The starting design is a nanobody directed at muconolactone Delta-isomerase from Actinomycetota. All structures and outcomes here are computed, with each effect inferred by comparing predicted complexes rather than measured.

Target sequence: MSMMEFMVLIKNTFPATGDKELLAKLTKEESARASVLADSGTIKKIWRRPGQKSNVGIWSALDATELHQAIASLPFFPWLEIEVWPLAEHPNDPKRYGDLK

Starting nanobody: QVQLVETGGGLVQAGGSLRLSCAASGSGVSEQNFGWFRQAPGKEREFVATIGARGRTTYYADSVKGRFTISRDNGKNMVYLQMHSLKPEDTAIYYCAAREGILTTDAEQYHYWGQGTQVTVSS

Numbering is sequential along each chain, not by an antibody scheme. The binder's CDR2 gathers around D39 on a target helix, hydrogen bonding to it through the backbone of residues 53 to 57 and the T57 side chain. In CDR1, N33 rests on target S40 and E31 forms a salt bridge with target K44. In CDR3, R99 and I102 meet target E66, the G101 backbone bonds to target S40 and T42, and E100 and H111 lie against target M3 and M1, respectively.

Each step changes binder residues in the baseline, the best design so far.

## Step 1: E100→Y and H111→L

The short version for E100→Y with H111→L: likely much worse binding. In the baseline, these CDR3 residues lie against the target's N-terminal methionines. More hydrophobic side chains might seem suited to such partners, yet the variant has no reliable predicted pose. Neither change can be blamed individually.

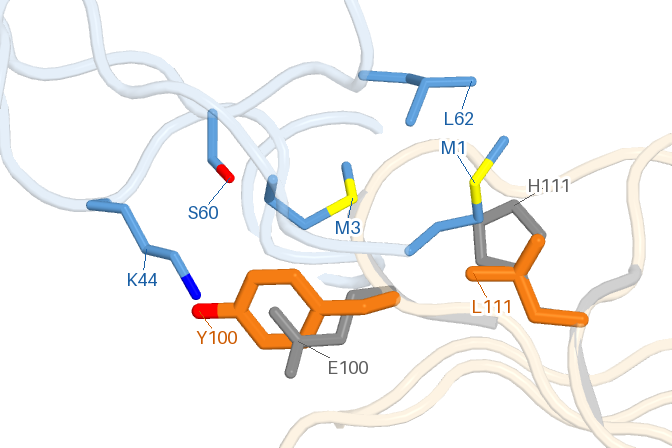
E100→Y and H111→L overlaid on the earlier pose near target M1 and M3, with old side chains gray, new ones orange and target residues blue. Dashes in these pictures mark polar contacts in a single prediction; the discussion ignores those that don't recur across predictions.

## Step 2: R99→K and H111→Q

With R99→K and H111→Q in CDR3, predicted affinity worsens sharply. R99 pairs with target E66 and H111 touches target M1, but the variant cannot be placed with confidence. Lysine keeps the charge while giving up arginine's broad guanidinium group, which may matter, although the loss of the histidine ring could also contribute.

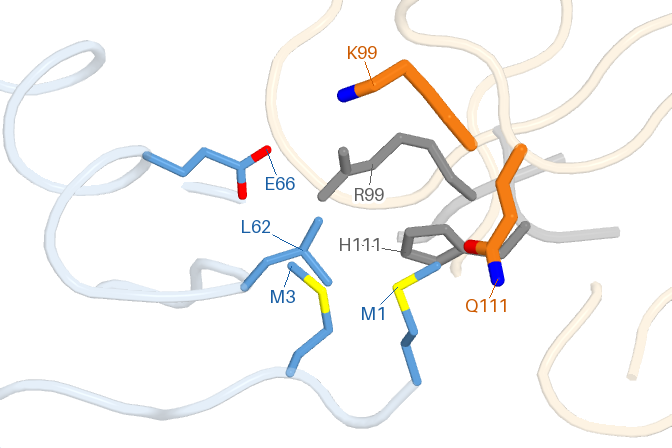
R99→K and H111→Q with target M1, M3 and E66.

## Step 3: G52→Y

Versus the baseline, G52→Y is predicted to bind far worse. This CDR2 glycine only grazes target D39, and with tyrosine no dependable pose emerges. A large ring probably cannot fit where the neighboring backbone approaches the target helix so closely.

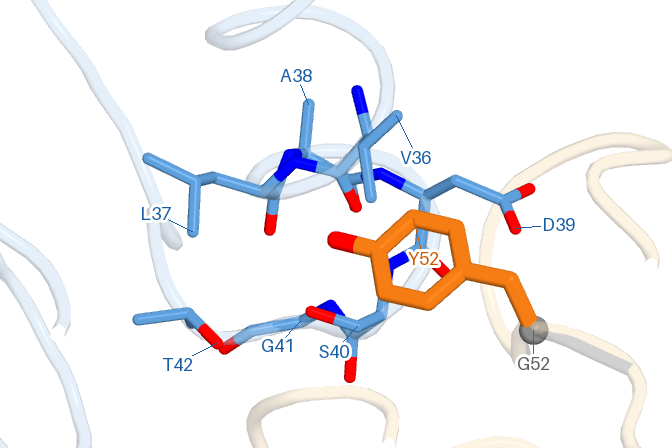
G52→Y overlaid on the earlier pose near target D39 and S40.

## Step 4: G52→A

Per the model, G52→A probably enhances recognition of the target. Alanine rests against target D39 and S40, where glycine made only marginal contact with D39. A methyl group seems to fill a space too small for tyrosine. A52 enters the baseline.

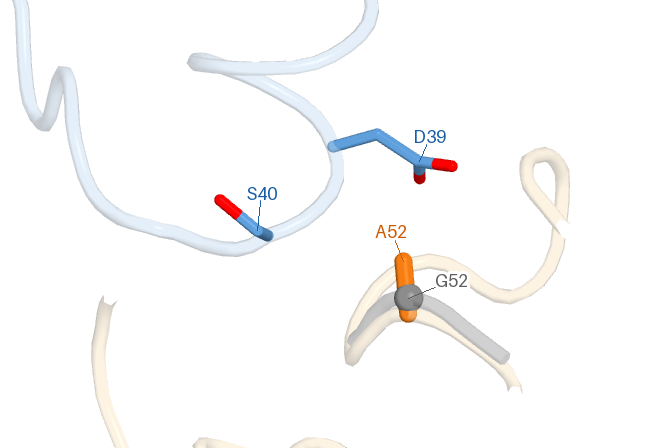
G52→A with target D39 and S40.

## Step 5: E31→T and R56→N

For E31→T with R56→N, the likely result is much worse binding. In the baseline, E31 in CDR1 forms a salt bridge with target K44, and R56 in CDR2 forms one with target D39. Neutral replacements can sustain neither, which may explain why the variant's pose is uncertain. Their separate costs are unknown.

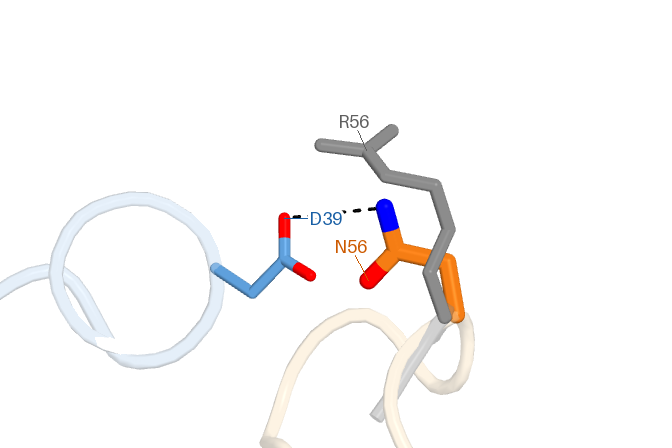
R56→N with target D39.

## Step 6: G101→T

After G101→T, predicted affinity improves. This CDR3 position keeps its backbone hydrogen bonds to target S40 and T42, and the new side chain reaches target M3 and the strand residues S60 and A61. The added packing appears to outweigh the loss of binder T57's packing against target D39. T101 joins A52 in the baseline.

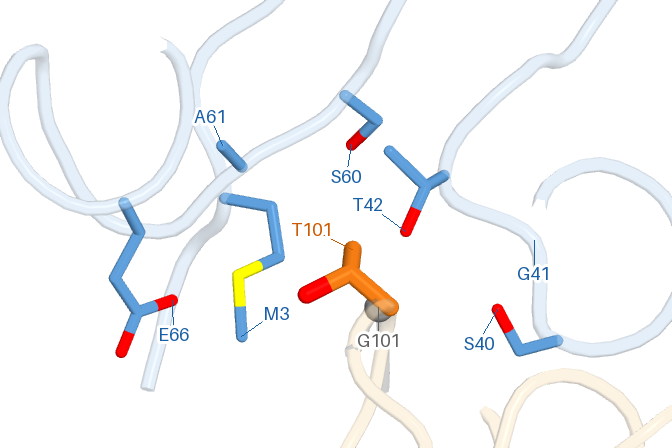
G101→T with target M3, S40, T42, S60 and A61.

## Step 7: A52→S and Y59→L

Against the baseline, the CDR2 pair A52→S and Y59→L is expected to bind worse. Serine still touches target D39 but loses alanine's contact with S40, while leucine does not keep tyrosine's faint contact with target V36. A hydroxyl may suit the tight space at 52 less well than a plain methyl, though the two effects are not separated.

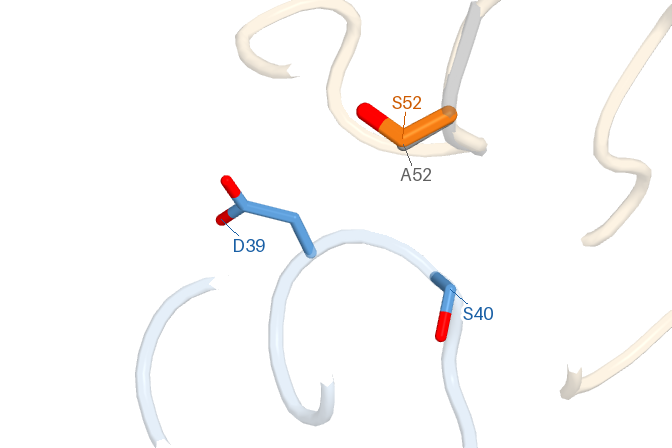
A52→S with target D39 and S40.

## Step 8: I102→K

In the model, I102→K probably impairs recognition severely. Isoleucine at this CDR3 position lies against target E66. Lysine could in principle pair with that acid, but the variant has no trustworthy pose. A nearby opposite charge is evidently not enough in this version of the loop.

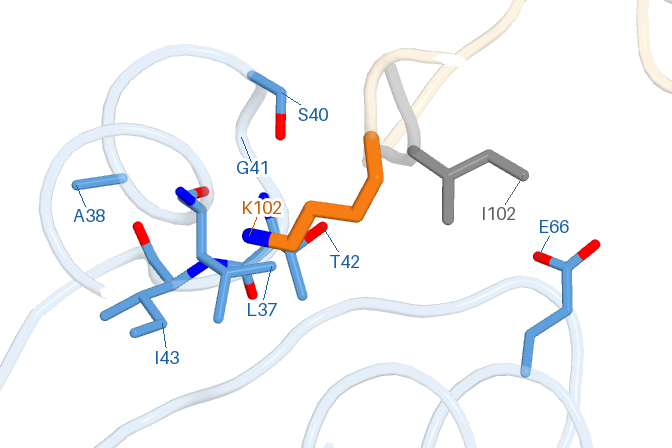
I102→K overlaid on the earlier pose near target T42 and E66.

## Step 9: E100→Y and Y112→G

Combining E100→Y with Y112→G in CDR3 likely gives much worse binding. Tyrosine at 100 touches target M3, as glutamate did. Glycine at 112 loses the hydrogen bond that the baseline's tyrosine makes to the backbone of target M1, and may also loosen the loop. That is a plausible cause, but Y100 also appeared in step 1 and may share responsibility.

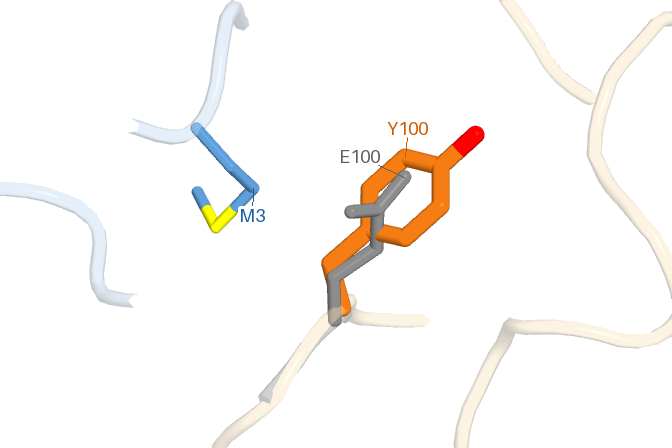
E100→Y with target M3.

## Step 10: E100→Q and I102→K

With E100→Q and I102→K together, predicted affinity improves. Q100 keeps the contact with target M3, while K102 only brushes target T42, E66 and Q69. Elsewhere, binder T57 regains its packing on target D39, and T101 settles against target T42.

The same lysine fared very badly alone in step 8, so its effect depends on position 100. Removing an acid may alter the loop's charge balance or shape, but the contacts do not settle this, and Q100 is untested alone. Both changes enter the baseline.

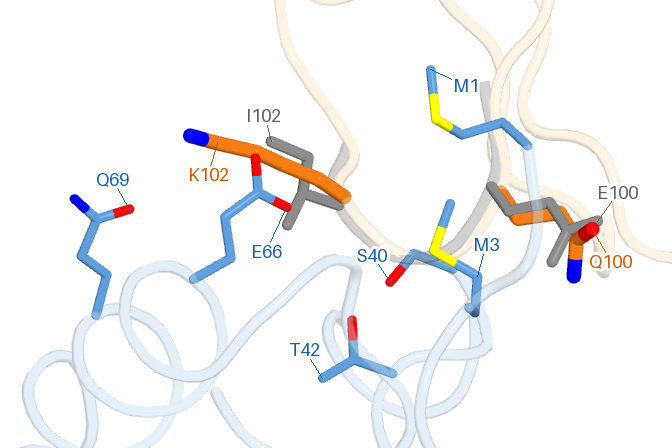
E100→Q and I102→K with target M3, T42, E66 and Q69.

## Step 11: R99→N

Relative to the baseline, R99→N is predicted to bind far worse. Asparagine is short and neutral, so it cannot reproduce the salt bridge from CDR3 to target E66, and no convincing pose remains. This single change points to R99 as an anchor.

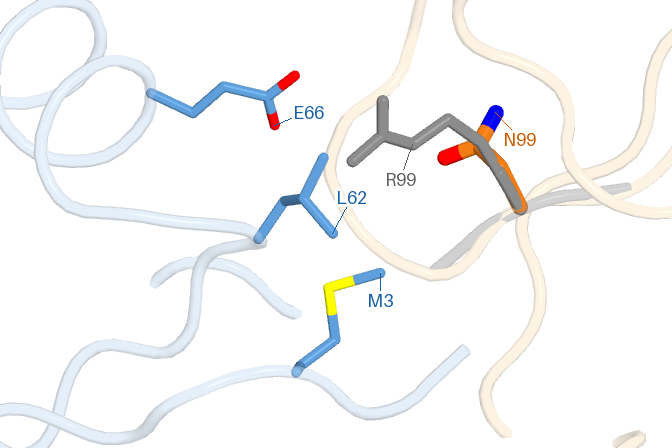
R99→N overlaid on the earlier pose near target M3, L62 and E66.

## Step 12: R99→F

According to the model, R99→F probably weakens recognition greatly. Phenylalanine offers bulk and a flat face but no charge for target E66, and the placement is again unreliable. Together with the asparagine and lysine variants, this suggests a need for arginine's combination of charge, reach and hydrogen bonding.

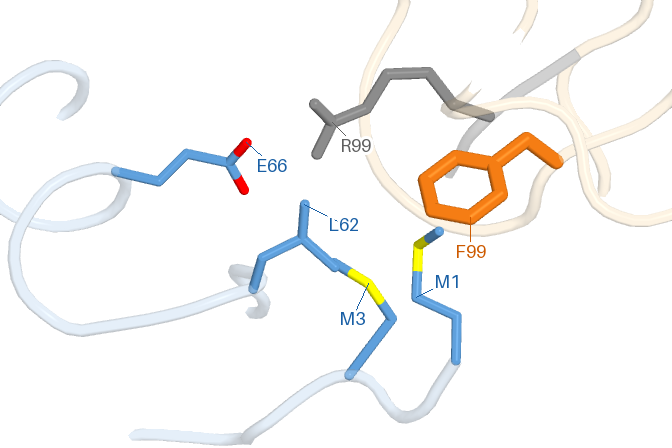
R99→F with target M3, L62 and E66.

## Step 13: R54→K and T57→D

The likely outcome of R54→K with T57→D is much worse binding. Both CDR2 residues pack against and hydrogen bond to target D39 in the baseline, and T57 also touches target V36. The variant has no well-defined pose. Repulsion between the new aspartate and D39 is a reasonable explanation, though an effect of K54 cannot be excluded.

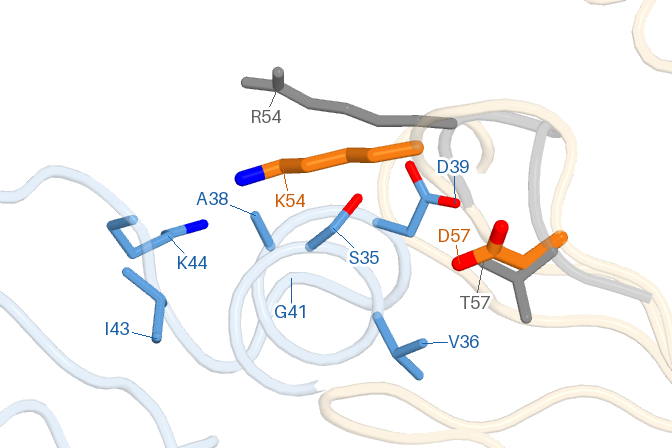
R54→K and T57→D overlaid on the earlier pose near target V36 and D39.

## Step 14: T101→R and H111→N

Following T101→R and H111→N in CDR3, predicted affinity falls steeply. R101 retains the backbone bonds and packing on target M3, G41 and S60, exchanging T42 packing for A61. N111 no longer holds target M1. Binder Q100 also loses target M3, and Y112 loses its bond to M1. The weakened hold on the target's N-terminus may explain the result, and either change could cause it.

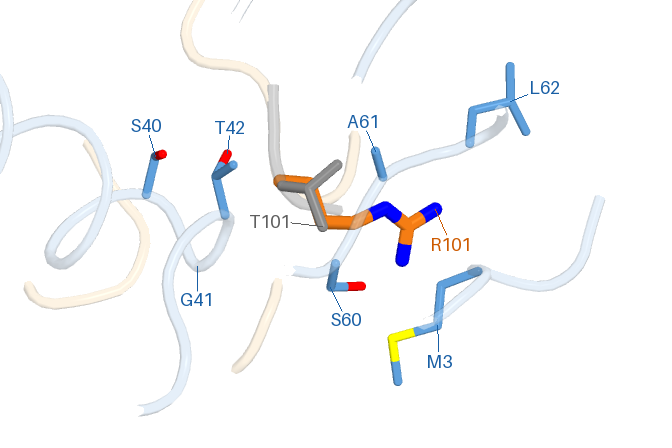
T101→R with target M3, G41, T42, S60 and A61.

## Step 15: Y59→F

Compared with the baseline, Y59→F is predicted to bind about equally well. Removing the hydroxyl at this CDR2 position ends a marginal contact with target V36, which apparently contributes little. The baseline keeps Y59.

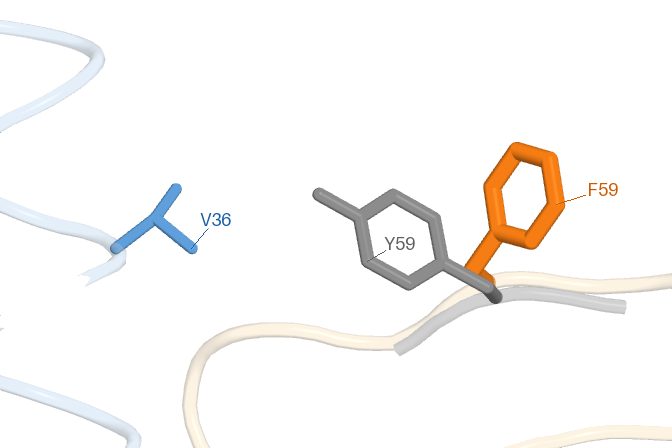
Y59→F with target V36.

## Step 16: N33→W and R56→W

Per the model, N33→W with R56→W probably impairs recognition severely. N33 in CDR1 hydrogen bonds to the backbone of target S40, and R56 in CDR2 pairs with target D39. The variant cannot be positioned reliably. Tryptophans likely crowd this polar patch while sacrificing those interactions, but neither change is isolated.

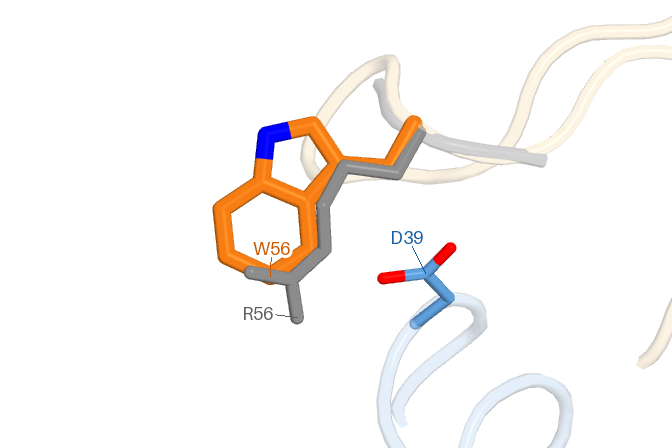
R56→W overlaid on the earlier pose near target D39.

## Step 17: T57→Y

For T57→Y, the prediction is much worse binding. This CDR2 threonine fits against target V36 and D39 and hydrogen bonds to D39. Tyrosine yields no credible pose, probably because its ring needs more room and puts the hydroxyl too far out.

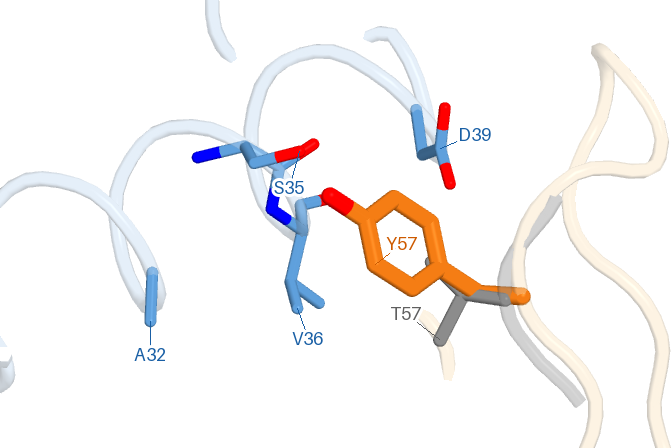
T57→Y overlaid on the earlier pose near target V36 and D39.

## What the target wants

The best design overall comes from step 10 and carries G52→A, E100→Q, G101→T and I102→K. It is predicted to bind far better than the start, with a confidently modelled interface.

Final nanobody: QVQLVETGGGLVQAGGSLRLSCAASGSGVSEQNFGWFRQAPGKEREFVATIAARGRTTYYADSVKGRFTISRDNGKNMVYLQMHSLKPEDTAIYYCAARQTKLTTDAEQYHYWGQGTQVTVSS

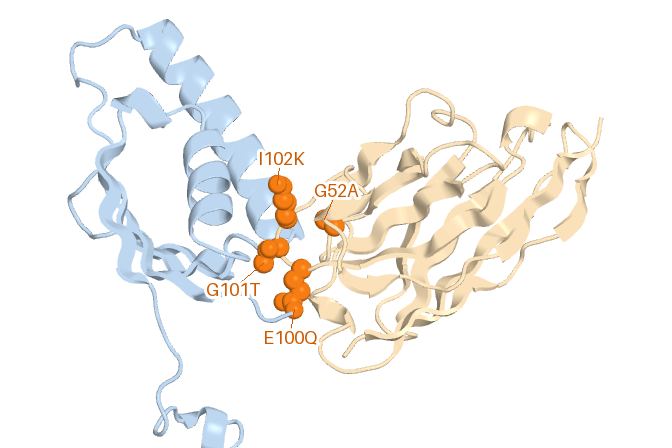
The final complex, with the target pale blue, the binder pale orange and side chains that differ from the start as orange spheres.

The predictions favor a close fit around target D39 and S40. On the binder, this means a small methyl side chain at 52, backbone hydrogen bonds from 53 and 54, and a compact hydroxyl-bearing threonine at 57. N33 and the positively charged R56 are worth keeping, although they are changed only in pairs.

In CDR3, the predictions favor arginine at 99 for target E66 and threonine at 101 to add packing while preserving the backbone bonds. Neutral Q100 and K102 are favored as a pair. H111 and Y112 hold target M1, and every variant altering either fares much worse, though always alongside another change.

The changes to avoid on this evidence are large rings at 52 or 57, replacement of R99, lysine at 102 while E100 remains and, less certainly, an acid facing target D39.